# Fitting a helical minibinder to an Rrf2 family protein

The target was an Rrf2 family protein from Bacillota, or possibly one domain of it; the family is known for bacterial transcriptional regulators. The binding site was a largely helical surface with a mixture of aromatic, aliphatic, polar and charged side chains.

Target sequence: MHLKISTDYAVRIVLYLAKKRQLVQSKELSEQLHIPQGYVLKVASILKEAQILEAVTGIDGGFRLVKHPRDIPIYDVIRAMETTMQINRCLEKDRYCSRDAGSFCQVRHFYEKIQSYLDHMLLSTSIQELLEME

Starting binder, 78 residues: GREREIRRLRREIARVSRKARRARRLDEYWFRRLERAIARGEDASYAFSKFQKYVARLRDYVFELGALERRLHRVKKQ

Structure prediction before any mutation:
């Protein structure tokens, strides 16, 4: 699975906000995370729509998380940025497996197994836990 | 009115949140049982089936909570 660069930026932004525990301006995010400021704004807009962060306008404005980092599974951040959470198109399209019916769809069953472990890890890991993994 | 819709959405969020917490506990329970079965060289197929069931339920409830929270936010902005 090959996540978009914007997803990596989103995780970095959310981790930084969780660490700072205050409003953070886009310029600081850009400088500290080495992300172009325009891209910071694009990612922040997506995360705002997903209700992961909020924006405060004005001279002293910035971004902050809307929930405690322990209540934000990394799954939510990744899902906000990705069009699918599935590792393989077979899991989304049932053409191959349904046509062959049952046990001959060994590849689909293998990918379903991997997907279940991936979903578990992403759903069970909070932003707070990720911060603490150092 | 608006206030009635807010109360309705809060009740629904509370209901789905309880289901998500239960699904999270069962996901963790069956994940641990799956790990133990694998480590012991035992048949893990039953534990995997239950693990898969509850991780899927948790995923679905987390998605539903997100949708309800976004709707609540929109209603409160009116």
């Amino acid at each position: 699975m090959h996540l978009k660069i914007s997803t990596d930026y989103a995780v970095r932004i959310v981790l930084y906000l969780a660490k700072k525990r205050q409003l953070v301006q886009s310029k600081e995010l850009s400088e500290q995370l080495h992300i172009p400021q325009g891209y910071v704004l694009k990612v922040a807009s997506i995360l705002k729509e997903a209700q992961i962060l909020e924006a405060v306008t004005g001279i002293d404005g910035g971004f902050r998380l809307v929930k405690h980092p322990r209540d934000i599974p990394i799954y939510d951040v990744i899902r906000a940025m990705e069009t699918t959470m599935q590792i393989n198109r077979c899991l989304e399209k049932d053409r191959y497996c349904s046509r062959d019916a049952g046990s001959f769809c060994q590849v689909r069953h293998f990918y379903e197994k991997i997907q279940s472990y991936l979903d578990h890890m992403l759903l069970s890991t909070s932003i707070q836990e990720l911060l603490e993994m150092e | 009115g608006r206030e009635r819709e807010i109360r309705r959405l809060r009740r629904e969020i509370a209901r789905v949140s309880r289901k998500a917490r239960r699904a999270r506990r069962l996901d963790e329970y069956w994940f641990r049982r799956l790990e133990r079965a694998i480590a012991r060289g035992e048949d893990a197929s039953y534990a995997f089936s239950k693990f898969q069931k509850y991780v899927a339920r948790l995923r679905d409830y987390v998605f539903e909570l997100g949708a309800l929270e976004r709707r609540l936010h929109r209603v409160k902005k009116q």

All structures and outcomes described here were computed, and none was measured in a laboratory.

In the starting design, both binder helices lay against the target helix carrying K113, S116, Y117, D119, H120 and L123. The binder's second helix continued past the target's Y75 and R79 to its loop residues K67 and Q51. Each candidate was made from the best design so far and compared with it, and every mutation was in the binder.

## Contacts along the target helix

The first candidate carried Q52L. The original glutamine, on the binder's second helix, formed a hydrogen bond with the target's S116. This candidate ranked far lower than the start and could not be placed on the target with confidence. Leucine is similar in size to glutamine but its side chain cannot form hydrogen bonds, so the polar link probably mattered.

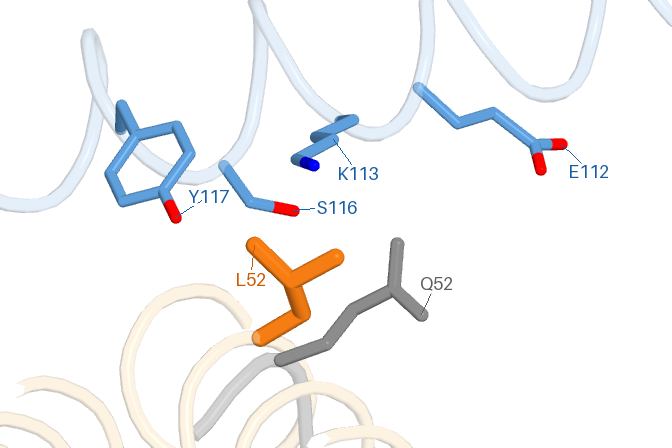
Q52L, laid onto the earlier design's pose, with the old side chain in gray, the new one in orange and target residues E112, K113, S116 and Y117 in blue. Throughout, dashed lines are the polar contacts of just the one model drawn; some don't hold up in repeat predictions, and the text doesn't count them.

R59Q replaced an arginine that rested against the target's Y75 and made a salt bridge with its D119. Binding was predicted to be much weaker, and no reliable complex emerged. Glutamine is polar but shorter and uncharged, which suggested that this position needed arginine's charge, its reach, or both.

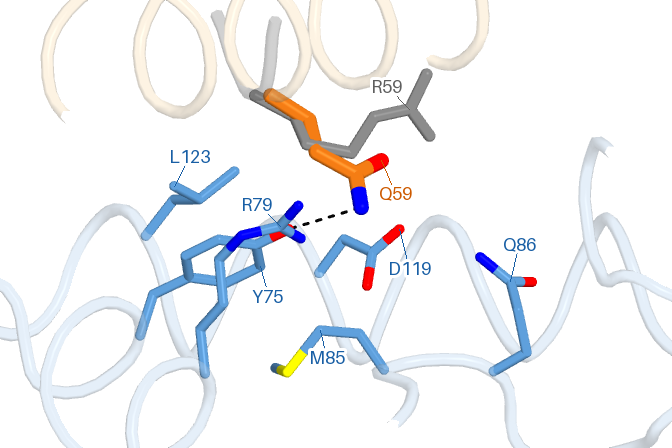
R59Q among target residues including Y75, R79, D119 and L123.

Next came F51L, at a phenylalanine whose ring lay across the target's S116, Y117 and H120. The mutation was expected to hurt badly, and the binder's position became uncertain. Leucine kept the hydrophobic character but probably could not replace a broad, flat surface beside two target rings.

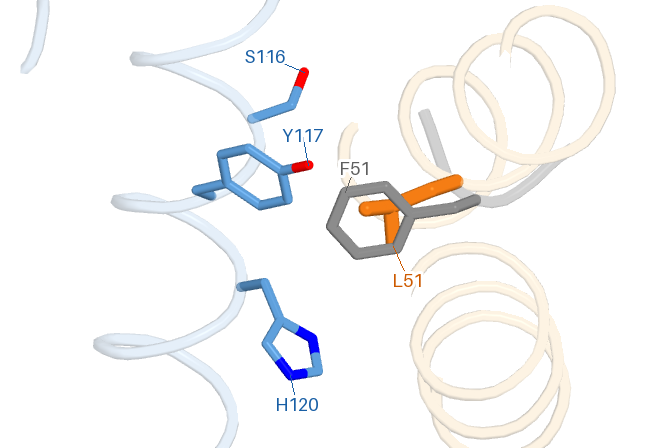
F51L beside the target's S116, Y117 and H120.

F51H put a different ring where phenylalanine had met those same residues. It ranked far below the start, again without a dependable binding geometry. Histidine is flat but smaller and more polar. Together, the two substitutions suggested a need for a side chain that was both large and nonpolar.

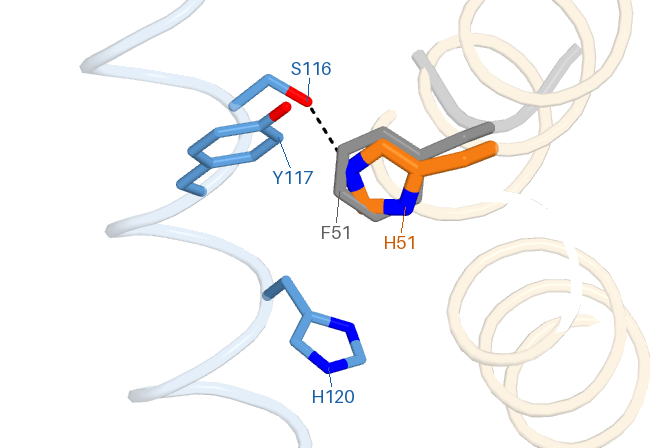
F51H with target residues S116, Y117 and H120.

One candidate combined E28H, V55A and L58A. The binder's E28 only grazed the target's H120, while V55 sat against the target's S116, D119 and H120, and L58 against its L123. The combination was predicted to bind far more weakly, and its placement was unresolved. The two alanines may have removed too much nonpolar surface, although the three effects could not be separated.

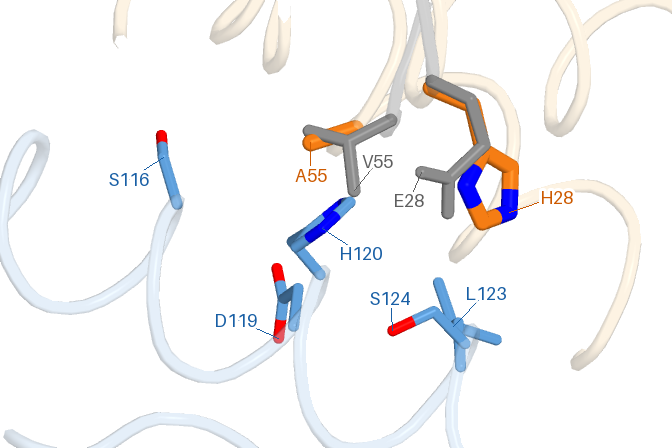
V55A and E28H near the target's S116, D119, H120, L123 and S124.

L58E changed only the leucine that touched the target's L123. The candidate ranked much lower, with no trustworthy fit, so the start remained the best design so far. A carboxylate is costly to remove from water, and the target's leucine presumably offered nothing in compensation.

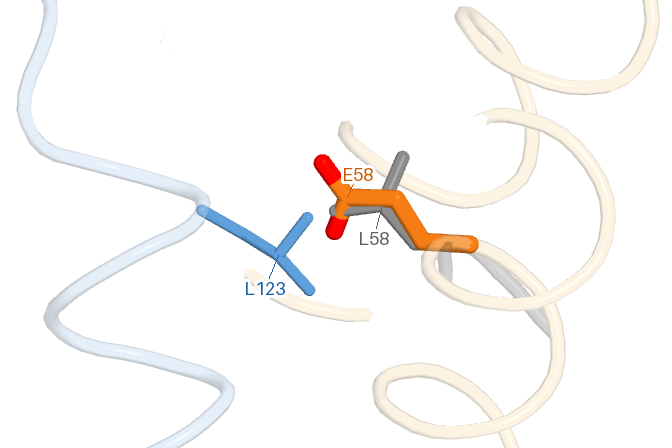
L58E next to the target's L123.

## The second helix near the target's Y75 and R79

G66R added a long, positive side chain where glycine had made no consistent contact with the target. This candidate was predicted to bind more tightly and became the best design so far. The arginine lay against the target's D76 and formed a salt bridge with it. It also came near the target's K67, another positive charge, and the binder's E69 lost its salt bridge to that lysine. The new pairing apparently outweighed these costs, and replacing a flexible glycine may also have steadied the helix.

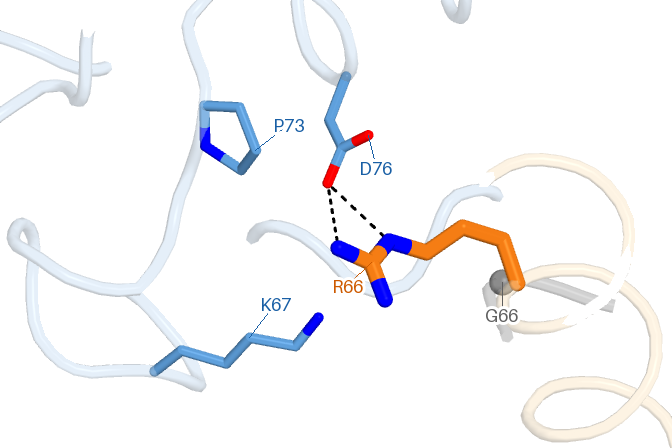
G66R with the target's K67, P73 and D76.

With R66 in place, F31Y, R59I and F63W were made together. F31 had touched the target's Y117 and H120, R59 had paired with its D119, and F63 had leaned on its R79. The set was expected to hurt considerably. Y31 kept the same neighbors, and W63 stayed against the target's R79 while adding a hydrogen bond to its Y75. I59 touched the target's D119 and L123 without a salt bridge, and the binder's V55 lost its contacts. The missing charge was a plausible cause, consistent with R59Q, but the other mutations could have contributed.

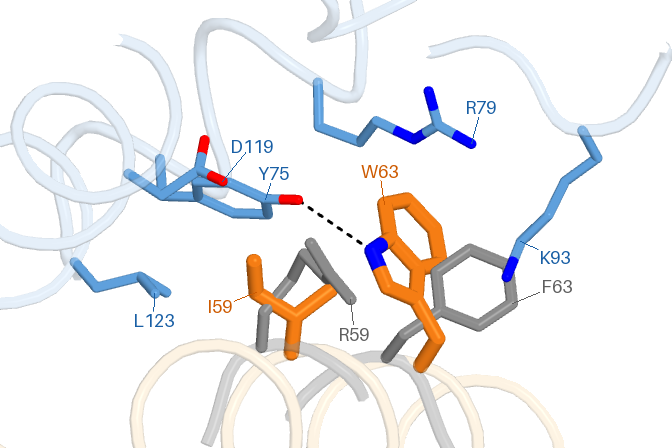
R59I and F63W among the target's Y75, R79, K93, D119 and L123.

## Around the target's Y117 and H120

R24G, D27N and F31L all altered the binder's first helix. R24 had formed a hydrogen bond with the target backbone at L123, D27 had touched and hydrogen-bonded to the target's H120, and F31 had lain against its Y117 and H120. Predicted binding fell sharply, and no convincing arrangement was found. Losing a side chain, a charge and an aromatic ring at once may have loosened this helix's hold, but no single mutation could be blamed.

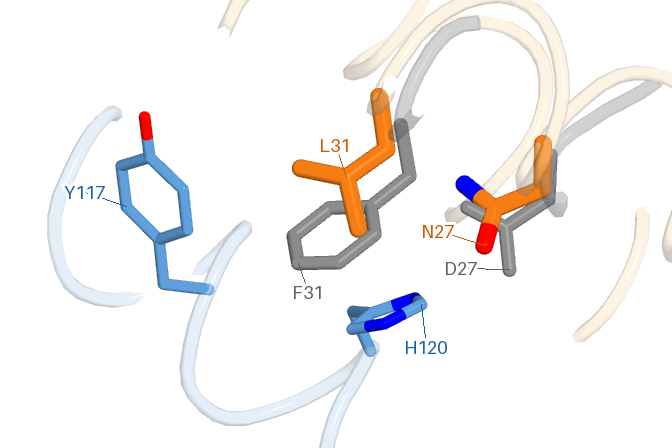
F31L and D27N beside the target's Y117 and H120.

V55I added one carbon to the valine nestled against the target's S116, D119 and H120. The candidate ranked about the same and was not kept. Isoleucine preserved those contacts and also reached the target's L123. The site seemed to have room for it, though the extra contact brought no clear gain.

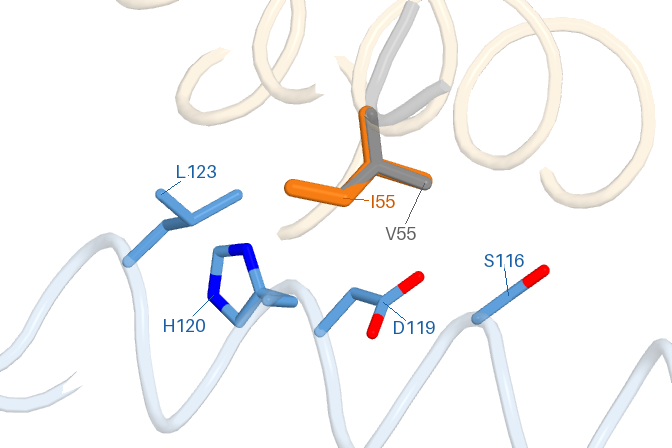
V55I with target residues S116, D119, H120 and L123.

L34H replaced a first-helix leucine that rested on the target's Y117. It was expected to help, and it joined G66R in the best design so far. Histidine stayed against the tyrosine and added a hydrogen bond to it. Because tyrosine offers both a ring and a hydroxyl group, a polar ring may have matched it better than leucine did.

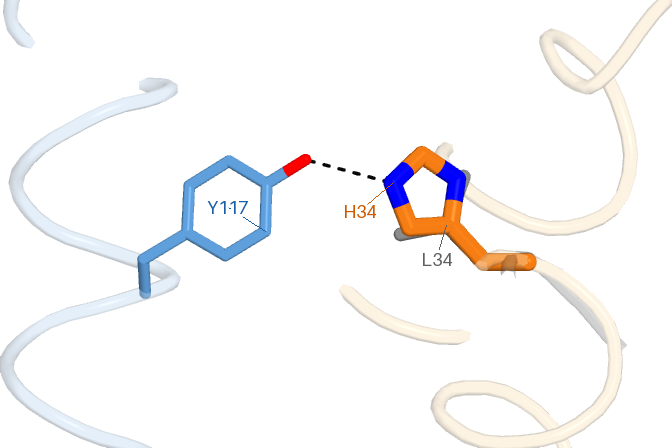
L34H next to the target's Y117.

Another candidate brought together F51Y, V62A and R66M. F51 had covered the target's S116, Y117 and H120, V62 had touched its L123, and R66 had paired with its D76. The result ranked far lower. The binder sat in a different pose, with Y51 on the target's R79, A62 on its D119 and H120, and M66 on its Y117 and H120. Changing several anchors together probably undermined the earlier arrangement.

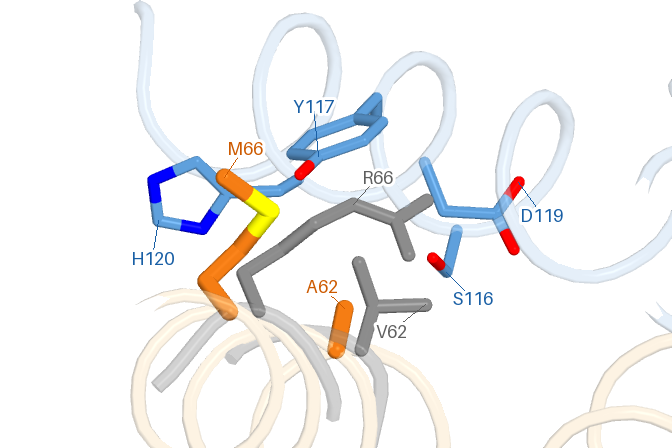
R66M and V62A near the target's S116, Y117, D119 and H120, with the old binder laid onto the new pose.

D27Y exchanged the small aspartate that touched and hydrogen-bonded to the target's H120 for a tyrosine. This candidate was predicted to bind much more weakly. Its position on the target was too uncertain for any contacts to explain the result.

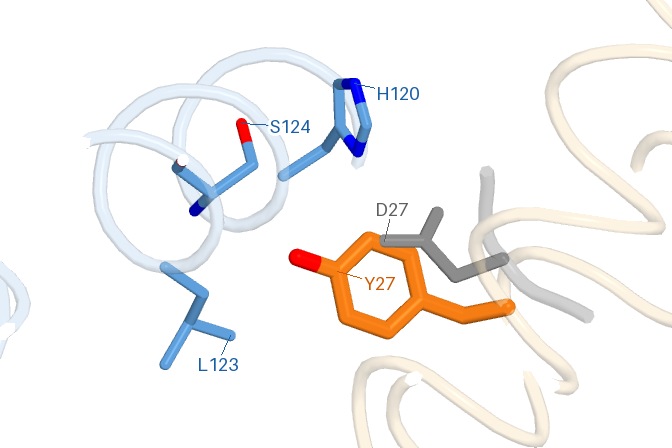
D27Y with the target's H120, L123 and S124.

I38W put a bulky ring at a first-helix position that had no lasting contact with the target. It ranked far below the best design so far. The tryptophan reached the target's H109, F110 and K113, and the binder shifted. Its E28, F31 and H34 gained contacts with the target's H120, S116 and K113, respectively, while its R24 and D27 lost their hold on the target's L123 and H120. The new contacts apparently did not make up for those displaced.

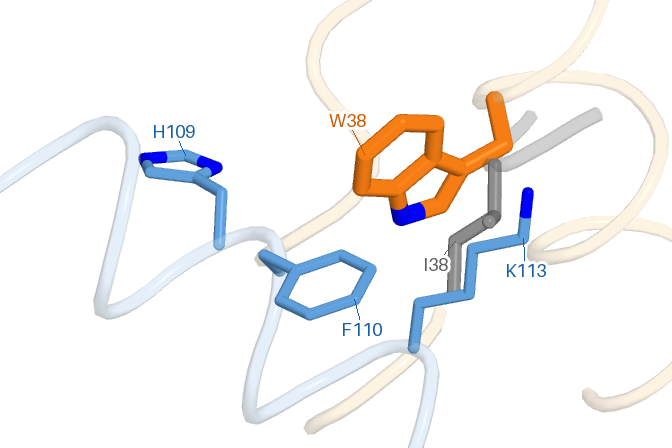
I38W beside the target's H109, F110 and K113, with the old binder laid onto the new pose.

## Across both binder helices and their connecting loop

D27Y, V55I and F63D were then combined in the design carrying L34H and G66R. D27 had hydrogen-bonded to the target's H120, V55 had touched its S116, D119 and H120, and F63 had rested against its R79. The candidate ranked higher, and all three mutations were carried forward.

Y27 lay against the target's H120 and hydrogen-bonded to it, while I55 kept valine's partners. D63 formed a salt bridge with the target's R79 and a hydrogen bond with its Y75. Elsewhere, the binder's R59 and V62 gained contact with the target's Y75, and the binder's R74 paired with the target's E49, although H34 and F51 drew away from the target's Y117.

Alone, D27Y had ranked far lower and V55I had made little difference, so a carboxylate suited to arginine and tyrosine was an appealing explanation. F63D was never tried alone, however, and the gain could be assigned only to the combination.

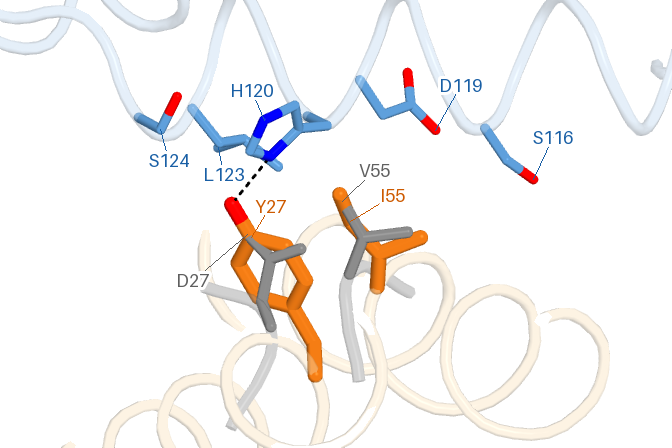
V55I and D27Y among the target's S116, D119, H120, L123 and S124.

L26M, H34Y and F51Y followed. L26 had no regular target partner, H34 by then only brushed the target's Y117, and F51 lay on its S116 and H120. Together they were expected to hurt severely, and the complex could not be modelled reliably. The hydroxyl added at position 51 may have fitted poorly in a snug, nonpolar contact, but F51Y was never tested by itself.

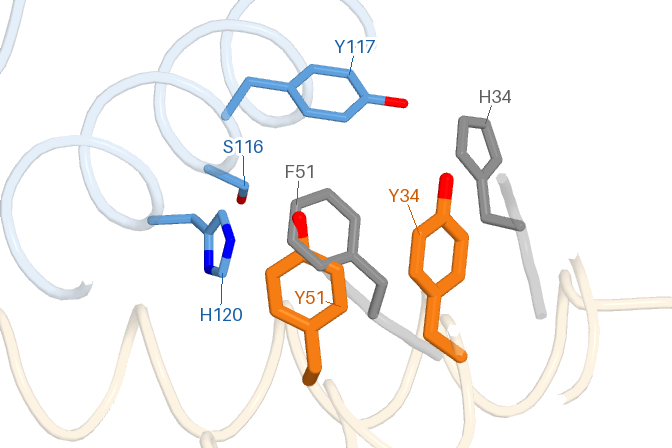
F51Y and H34Y near the target's S116, Y117 and H120.

D43L changed a binder loop residue that made no sustained contact with the target. Predicted binding was essentially unchanged, and the mutation was not retained. Leucine found no partner either, which probably explained the lack of effect.

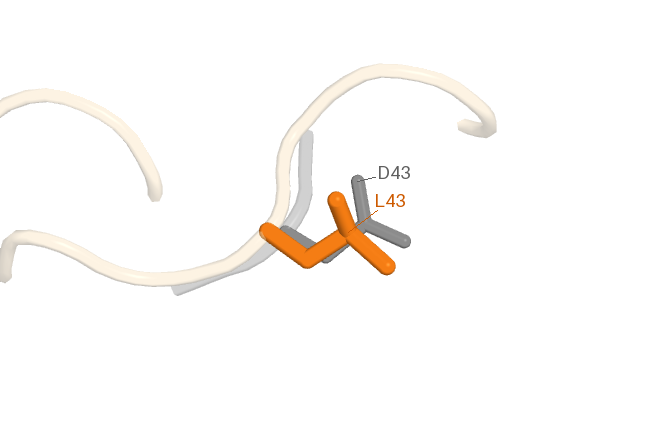
D43L, with no target residue near enough to be drawn.

Y27D, D63F and R66G restored three starting residues. Y27 had engaged the target's H120, D63 its Y75 and R79, and R66 its D76. This candidate was predicted to bind far more weakly. D27 still hydrogen-bonded to the target's H120 and F63 touched its R79, but G66 had no stable partner. The binder's H34 and F51 regained the target's Y117, while its Q52, E69 and R74 lost polar links to the target's E112, Q51 and E49, respectively. Losing the salt bridges along the second helix was a likely reason for the drop.

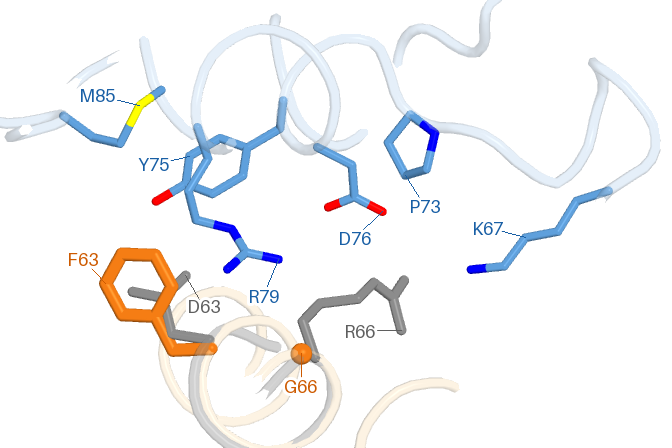
D63F and R66G with target residues including K67, Y75, D76 and R79.

## The interface as a whole

The best design overall carried D27Y, L34H, V55I, F63D and G66R. It ranked far higher than the start, and its interface was predicted with confidence.

Final binder sequence: GREREIRRLRREIARVSRKARRARRLYEYWFRRHERAIARGEDASYAFSKFQKYIARLRDYVDELRALERRLHRVKKQ

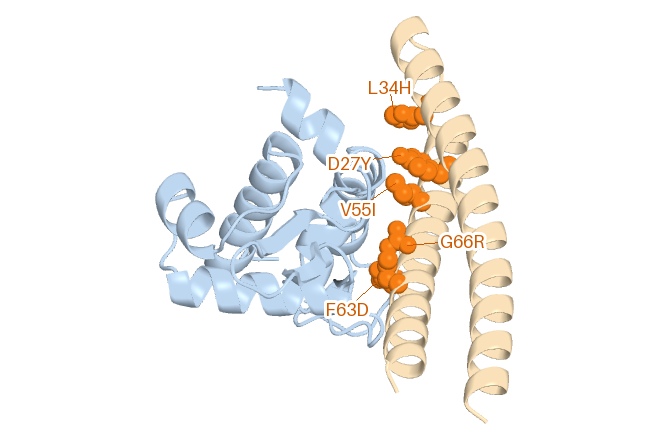
The final complex, with the target in pale blue, the binder in pale orange and side chains that differ from the start as orange spheres.

Along the target helix from K113 to L123, the predictions favored a binder with substantial nonpolar side chains: phenylalanine at 51, leucine at 58, and valine or isoleucine at 55. The binder's F31 and F48 also lay there, though neither was tested alone. Polar anchors accompanied them, with Q52 hydrogen-bonding to the target's S116 and R59 pairing with its D119. Histidine at binder position 34 was favored when introduced, although its contact later faded.

Farther along the binder's second helix, the predictions favored complementary charges: arginine at 66 opposite the target's D76 and, as part of a combination, aspartate at 63 opposite its R79 and Y75. Tyrosine at binder position 27 was favored only in that same combination. The predictions argued against shrinking the central nonpolar residues or making them polar, removing the anchors at 52 and 59, and adding bulk at 38 that moved the binder off its existing contacts.